# A nanobody against a T9SS type A sorting domain-containing protein

The target, a T9SS type A sorting domain-containing protein from Candidatus Poseidoniales: MQNTNYLNILENEDHTPSEYSLLPAYPNPFNGLVNIPFAVPYQTNSKIIIFNVIGQKVNEISIEHFGTGKHTINWNGENELGHDVGSGIYFAQLDIEGARDFQKLVYLK

The starting nanobody, numbered sequentially: QVQLQESGGGLVQAGGSLTLSCAVSGLTFSNSFIGWFRQAPGKEREFVAAIDVRDGGTYYTDSVKGRFTISRDNAKNTVFLQMNSLKPEDTAVYYCAAIPLFSSGERPSGGLYVYWGQGTQVTVSS

Predicted structure:
């Protein structure tokens, strides 16, 4: 059994995404770093926006450089200035061509 | 089309109670995040409370904790805000708002909450 063959199986090559989507974030709740997995059917202008519960944007991460497949970004609970946003509820919003998908993030420092 | 309709506002004495309702249509209610906001004259709109209809999780701004309770009735597609121990500072127009699961073709103004009701006035007399 060669490692290359096993790695190709683990890459899930049979499941090319047909749409952009957010996948379940983990760990959730998180206390330092949350992984935000997502699926990309094709490369285009796109971003993940982090909102607090009152609807204020606290961070924004371009994902336009990712090609077809599944990817993961992370968030460390900081705003765009590098300051901790504090414990609370946040939302990751996938923003592409007017389509949206959301994941609720529970930050428990 | 998505509609949020608030009701239950009115005039009440300090220390009194009111229940606000937000009837929701055009969304999958059971998989929605619904918030209450309020705006007093000359002030910015502020967050009051929210409920994740999916899991029942509730969230409150500090100034209303212990006094306000948000709840839902899935059969009626309705969210309630029970307001107890009301103070003159609670006087405002109250709006319910929703986070969309999917929004075609539009970028939301103001970010996360795309759908808003028309508001209901709450006036607390001293």
């Amino acid at each position: 059994m060669q490692n290359t063959n096993y790695l190709n199986i683990l890459e899930n090559e049979d499941h090319t995404p047909s749409e952009y989507s957010l996948l379940p974030a983990y760990p959730n709740p998180f206390n330092g770093l949350v992984n935000i997995p997502f699926a990309v059917p094709y490369q285009t202008n796109s971003k993940i926006i982090i909102f607090n519960v009152i609807g204020q944007k606290v961070n924004e991460i371009s994902i336009e450089h990712f090609g077809t497949g599944k990817h993961t970004i992370n968030w460390n609970g900081e705003n765009e200035l590098g300051h901790d946003v504090g414990s609370g509820i946040y939302f990751a919003q996938l923003d592409i061509e007017g389509a949206r998908d959301f994941q609720k993030l529970v930050y428990l420092k | 089309q998505v509609q949020l309709q608030e009701s239950g506002g009115g005039l009440v004495q300090a220390g009194g109670s009111l229940t606000l309702s937000c009837a929701v249509s055009g969304l999958t209610f059971s998989n929605s995040f619904i918030g209450w906001f309020r705006q007093a004259p000359g002030k910015e709109r502020e967050f009051v409370a929210a409920i994740d209809v999916r899991d029942g999780g509730t969230y409150y701004t500090d100034s209303v904790k212990g006094r306000f309770t948000i709840s839902r009735d899935n059969a009626k597609n309705t969210v309630f805000l029970q307001m107890n121990s009301l103070k003159p500072e609670d006087t405002a127009v109250y709006y319910c708002a929703a986070i969309p699961l999917f929004s075609s073709g539009e970028r939301p103004s103001g970010g996360l909450y795309v759908y808003w009701g028309q508001g209901t006035q709450v006036t607390v007399s001293s």

Every structure here, and every gain, loss or lack of change, was computed rather than measured.

## Step 1: Asp52Phe, Tyr59Trp, Phe102Ile

Together, these edits were predicted to be severely damaging. In the binder's CDR2, Asp52 had formed a salt bridge with target Lys104, while Tyr59 had hydrogen-bonded to that lysine and rested against target Ile89. Phenylalanine cannot supply the charge, nor tryptophan the hydroxyl. The binder's Phe102, in CDR3, had only grazed the target. The variant could not be placed reliably, and the starting design remained the incumbent.

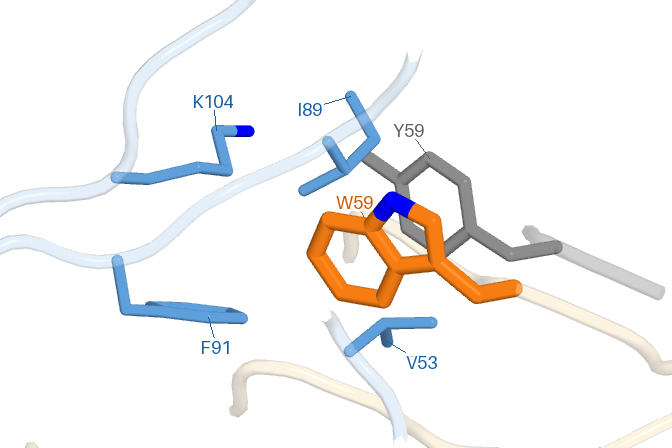
Tyr59Trp near target Ile89 and Lys104, with the old side chain in gray, the new one in orange and target residues in blue. Throughout, dashed lines are the polar contacts of just the one model drawn; some don't hold up in repeat predictions, and the text doesn't count them.

## Step 2: Arg54Gln, Pro100Asn, Tyr113His

The prediction for this set was plainly damaging. Arg54Gln removed a positive charge near target Lys104, which might seem helpful. But in CDR3, Pro100 had leaned on target Phe102, and Tyr113 had hydrogen-bonded to the backbone of target Val53 while covering Ile54 and Gly55. None of the replacements held a steady contact, and the binder shifted. Those losses may have outweighed any relief from repulsion.

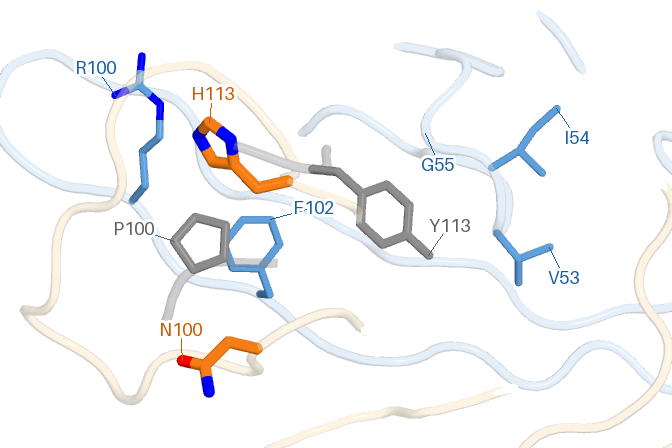
Tyr113His and Pro100Asn, shown with target Val53, Ile54, Gly55 and Phe102.

## Step 3: Phe33Tyr, Tyr59Phe, Tyr113Thr

Heavy damage was predicted here, with no dependable binding geometry. Phe33, in CDR1, had sat against target Val53 and Phe91, a greasy surface where an added hydroxyl might lack a partner. The other edits removed the tyrosine hydroxyls that had reached target Lys104 and the Val53 backbone. Their separate effects could not be told apart.

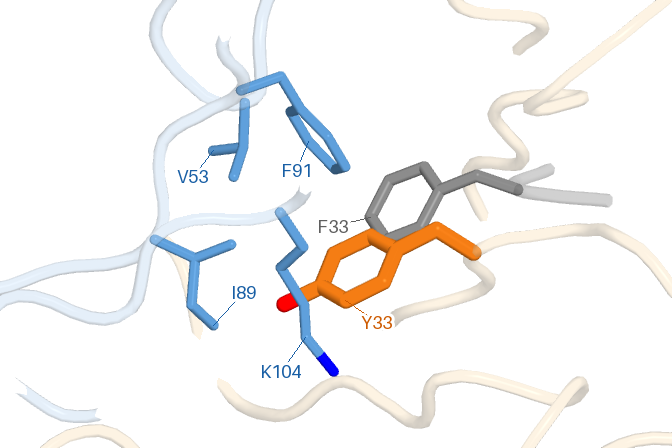
Phe33Tyr beside target Val53, Ile89 and Phe91.

## Step 4: Ser103Asn, Gly111Ser, Tyr113Val

These CDR3 edits, too, were predicted to be very damaging. The binder moved, and Ser111 gained a backbone hydrogen bond to target Gln93. However, Asn103 only brushed target Arg100, against which the serine had packed. Val113, short and without a hydroxyl, kept none of the tyrosine's contacts. A new hydrogen bond was evidently not enough.

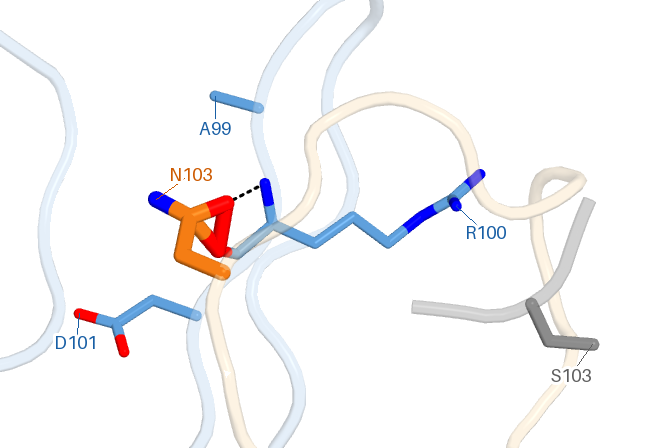
Ser103Asn near target Arg100 and Asp101, with the old binder overlaid on the new pose.

## Step 5: Asp55Glu, Gly111Trp, Tyr113Asn

This combination was predicted to be deeply damaging and gave no credible complex. Asp55Glu kept the charge that had paired with target Lys104 but lengthened its reach. Gly111Trp introduced a large ring where glycine had just skimmed target Phe51, possibly crowding the loop. Asn113 was probably too short to replace the tyrosine at target Val53.

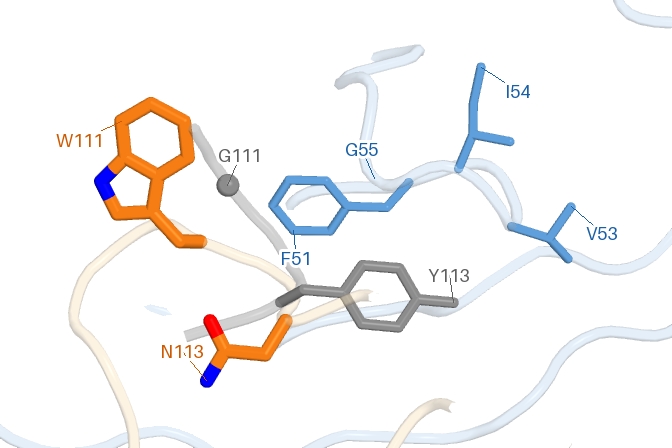
Tyr113Asn and Gly111Trp, with target Phe51, Val53, Ile54 and Gly55.

## Step 6: Phe33Ala, Pro100Asn, Arg107Gln

Again the edits were predicted to be severely damaging, leaving the binder's position uncertain. Arg107 had hardly met target Arg100. The likelier costs lay with Phe33 and Pro100, which had offered nonpolar surface to target Val53, Phe91 and Phe102. A small alanine and a polar asparagine would cover that patch poorly.

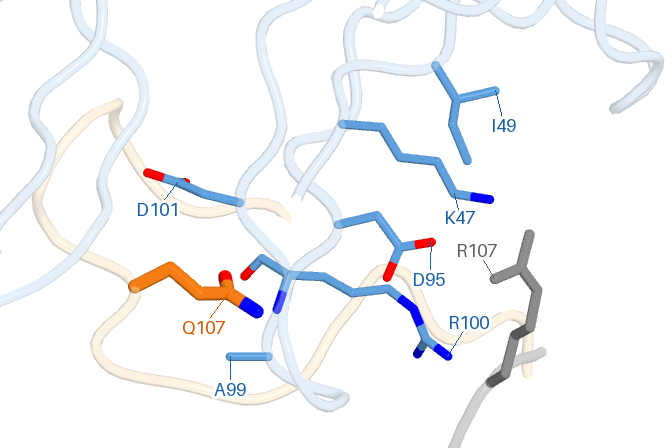
Arg107Gln near target Asp95 and Arg100, with the variant overlaid on the earlier pose.

## Step 7: Ile99Trp, Pro100Trp, Arg107Trp

Placing these tryptophans in CDR3 was predicted to be clearly damaging. Trp99 kept the isoleucine's contact with target Phe91, gave up Phe102 and hydrogen-bonded to the Val53 backbone. Trp107 settled against target Arg100 and Phe102, but Trp100 found no lasting partner. The binder shifted, and its framework Phe47 left target Val53 and Ile54. The extra bulk seemed to disrupt an existing fit.

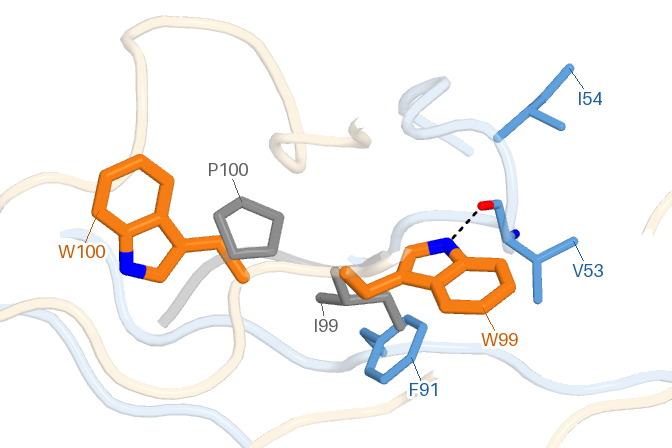
Ile99Trp and Pro100Trp with target Val53, Ile54 and Phe91, the old binder overlaid on the new pose.

## Step 8: Ser103Phe, Ser104Leu, Pro108Val

This CDR3 set was predicted to be strongly advantageous, and it became the incumbent. Ser103 and Pro108 had rested on target Arg100, while Ser104 had made no consistent contact. In the adjusted pose, Phe103 lay against target Glu19, Arg100 and Asp101, with a backbone hydrogen bond to Asp101. Leu104 packed against target Arg100 and Phe102 and paired backbone to backbone with Arg100. Val108 paired likewise with target Ala99.

The loop had thus engaged the main chain of a target strand. Larger nonpolar side chains may have sheltered those bonds from water, and removing proline freed a backbone NH, though no edit was tested alone.

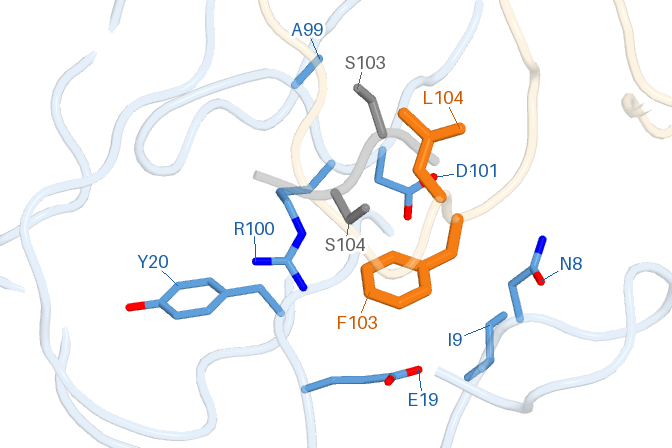
Ser103Phe and Ser104Leu near target Glu19, Ala99, Arg100 and Asp101, with the old binder overlaid on the new pose.

## Step 9: Phe103Ser, Gly105Ser, Leu112Pro

Against the new incumbent, these edits were predicted to be plainly damaging. Ser103 retained the backbone bond to target Asp101 and added another hydrogen bond to it, but lost the ring's packing. Pro112 kept the leucine's contacts with target Phe51, Gly55 and Phe102, yet missed Phe91. Position 105 stayed peripheral. Reduced nonpolar coverage was a plausible cause.

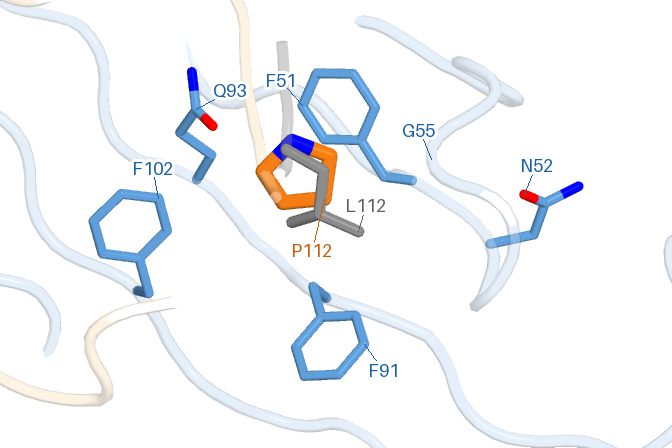
Leu112Pro among target Phe51, Gly55, Phe91 and Phe102.

## Step 10: Phe33Ile, Phe103Ser, Val108Pro

The predicted effect was damaging, and heavily so. Binder Ile33 reached target Phe91 but no longer Val53. Ser103 merely grazed target Arg100, and Pro108 lost the backbone pairing with Ala99. Trimming the CDR1 ring while undoing much of step 8 apparently loosened both regions.

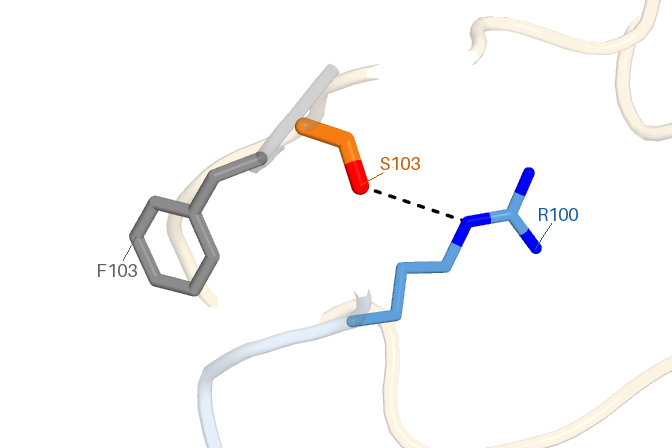
Phe103Ser beside target Arg100, with the old binder overlaid on the new pose.

## Step 11: Leu101Ile, Leu104Val, Tyr113Phe

Though chemically conservative, this set was predicted to be severely damaging. Ile101 lost the leucine's contact with target Phe91, and Phe113, lacking the hydroxyl that had bonded to the Val53 backbone, made no stable contact. As the binder shifted, Val104 moved from target Arg100 to Leu23 and Pro24, and binder Phe103 lost its bond to Asp101. The strand pairing had come apart.

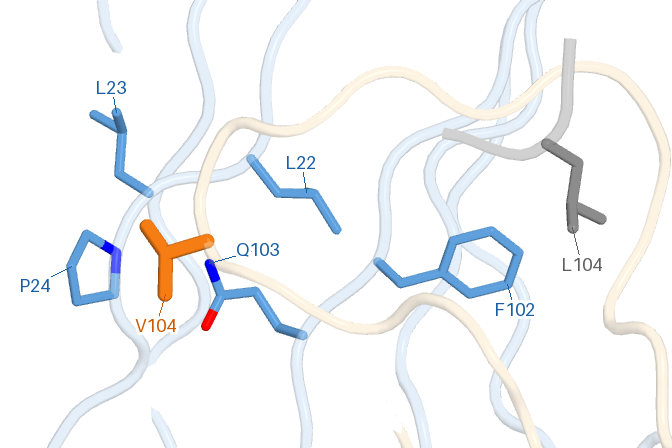
Leu104Val near target Leu23, Pro24 and Phe102, with the old binder overlaid on the new pose.

## Step 12: Leu104Val, Gly105Tyr, Arg107Tyr

These edits were predicted to be clearly advantageous and were carried forward as the new incumbent. This time Val104 kept the leucine's backbone pairing and packing with target Arg100, giving up only Phe102, so valine alone was unlikely to explain step 11. Both tyrosines just brushed the region around target Gly98, and the packing of Arg107 against Glu97 and Arg100 disappeared.

Elsewhere, binder Ser109 gained a backbone hydrogen bond to target Arg100 and Val114 met target Phe102, while Val108 released Ala99. The edited residues' own contacts did not explain the gain; the loop may have settled better overall.

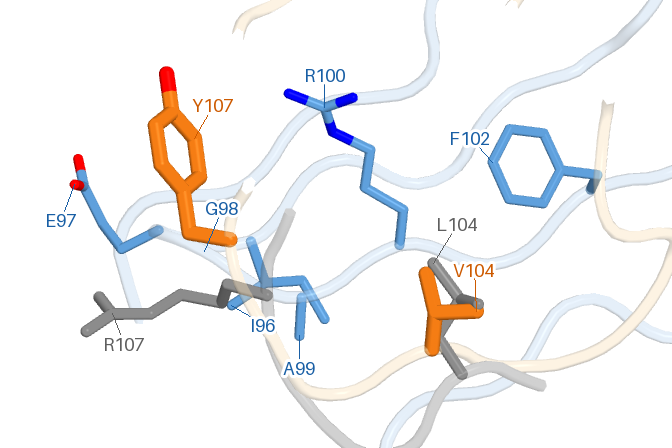
Leu104Val and Arg107Tyr near target Glu97, Gly98, Arg100 and Phe102.

## Step 13: Tyr59Ser, Tyr107Arg, Tyr113Phe

Replacing these tyrosines was predicted to be highly damaging. Ser59 scarcely reached target Ile89 and lost the hydrogen bond to Lys104. Phe113 again forfeited the bond to the target's Val53 backbone. The restored Arg107 found no steady partner, and binder Ser109 let go of target Arg100. The loss was spread across CDR2 and CDR3.

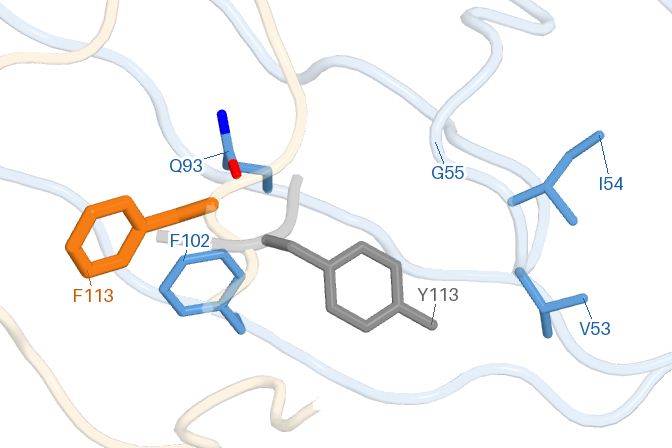
Tyr113Phe beside target Val53, Ile54 and Gly55.

## Step 14: Phe103Gly, Tyr105Phe, Gly110Ala

This trio was predicted to be badly damaging, and no trustworthy pose emerged. Binder Phe103 had covered target Tyr20, Ala99 and Asp101, whereas Tyr105 and Gly110 had made only glancing contacts. Glycine at 103 would remove that packing and make the loop more flexible, a reasonable but unproven explanation.

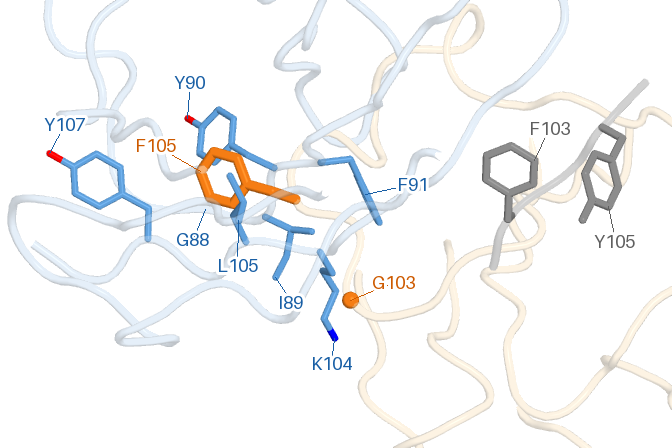
Phe103Gly and Tyr105Phe with target Ile89, Phe91 and Lys104, the variant overlaid on the earlier pose.

## Step 15: Phe102Tyr, Gly110Asn, Leu112Phe

Enlarging these binder residues was also predicted to be very damaging. Phe112 still met target Phe51, Gly55 and Phe91, but lost the leucine's contact with target Phe102. Binder Tyr102 remained marginal, Asn110 made no regular contact, and the bond from Ser109 to target Arg100 vanished. The loop may have had little room for larger side chains here.

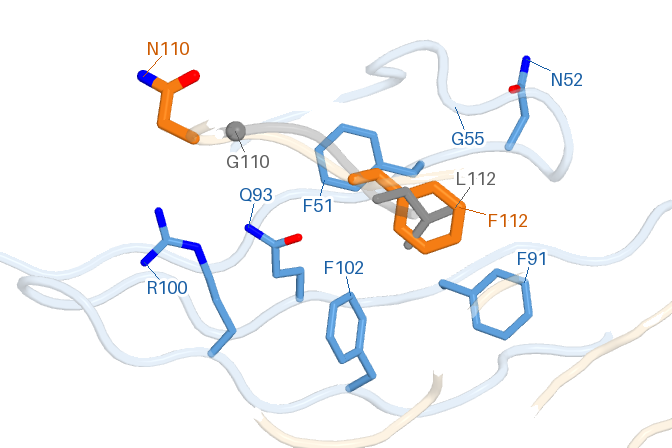
Leu112Phe and Gly110Asn near target Phe51, Phe91, Arg100 and Phe102.

## Step 16: Asp55Glu, Tyr59Phe, Phe103Ile

These edits were predicted to be tolerated, with essentially no change, and the incumbent stayed. Glu55 lost the salt bridge to target Lys104. Phe59 lost its hydrogen bond there too, but packed against target Val53 and Ile89. Ile103 gave up target Tyr20 and Ala99 while preserving both packing and backbone bonding with Asp101. Those Lys104 bonds therefore appeared dispensable in this setting, and position 103 did not seem to require a ring.

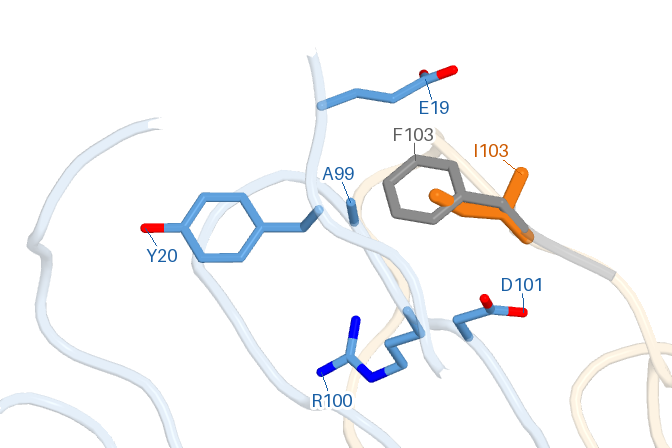
Phe103Ile near target Tyr20, Ala99 and Asp101.

## Step 17: Val104Phe, Ser109Arg, Leu112Gln

Severe damage was predicted for this set, which could not be positioned with confidence. Binder Val104 and Ser109 had both hydrogen-bonded to target Arg100. A bulky ring and a like charge could each disturb that arrangement. Gln112, meanwhile, would put a polar amide where leucine had nestled among target Phe51, Phe91 and Phe102.

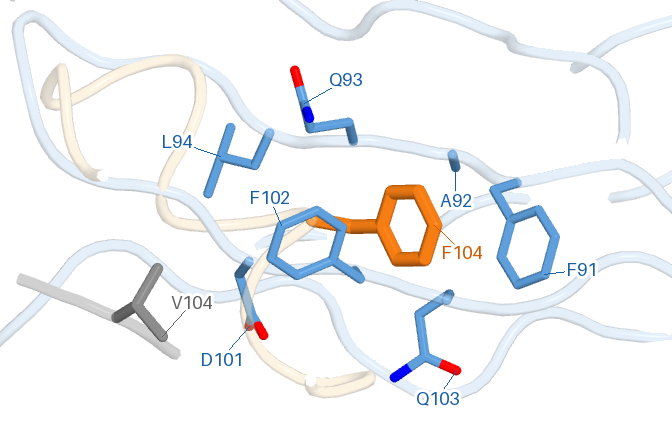
Val104Phe with target Phe91, Gln93 and Phe102, the variant overlaid on the earlier pose.

## Step 18: Phe33Ile, Tyr105Gly, Tyr113Glu

The prediction was sharply damaging, with no well-defined complex. The edits removed the binder's ring against target Val53 and Phe91, the peripheral Tyr105, and the hydroxyl bonded to the Val53 backbone. Glutamate would also bring a charge to a largely nonpolar patch, probably at a cost.

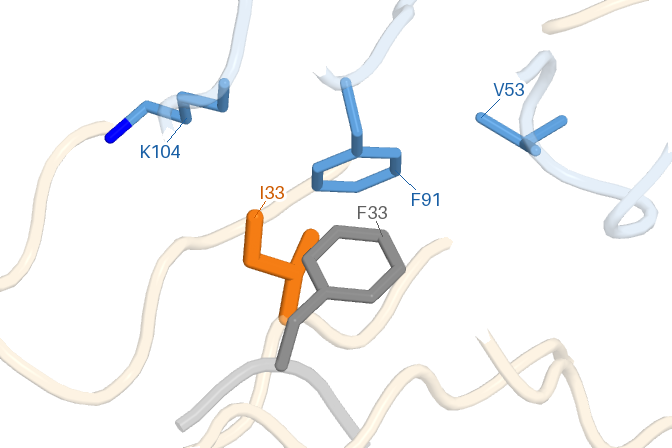
Phe33Ile beside target Val53 and Phe91.

## What the predictions favored

The best design came from step 12. It carried Ser103Phe, Ser104Val, Gly105Tyr, Arg107Tyr and Pro108Val, all in CDR3, and was predicted to be far better than the start, with a confidently modelled interface.

Its sequence: QVQLQESGGGLVQAGGSLTLSCAVSGLTFSNSFIGWFRQAPGKEREFVAAIDVRDGGTYYTDSVKGRFTISRDNAKNTVFLQMNSLKPEDTAVYYCAAIPLFFVYEYVSGGLYVYWGQGTQVTVSS

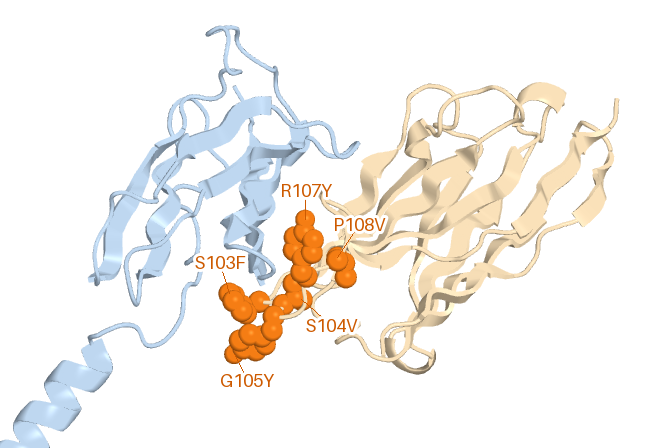
The final complex, with the target in pale blue, the binder in pale orange and side chains that differ from the start as orange spheres.

The predictions favored nonpolar coverage of target Phe51, Val53, Ile54, Phe91 and Phe102, supplied by binder Phe33, Phe47, Ile99, Pro100, Leu101, Leu112 and Val114. They also favored Tyr113, whose hydroxyl could reach the Val53 backbone. Every set that replaced Phe33, Pro100, Leu112 or Tyr113 was damaging, although always alongside other edits.

Along the target strand from Ala99 to Asp101, the models preferred backbone hydrogen bonds backed by nonpolar side chains: phenylalanine or isoleucine at binder position 103, valine or leucine at 104, and valine at 108. At target Lys104, binder Asp52 and Asp55 provided complementary charge, though the Asp55 bridge seemed optional. An aromatic ring at 59 suited target Ile89.

The changes to avoid, by these predictions, were serine or glycine at binder position 103, proline at 108, added bulk at 99, 100 and 110 to 112, and polar replacements over the target's hydrophobic patch.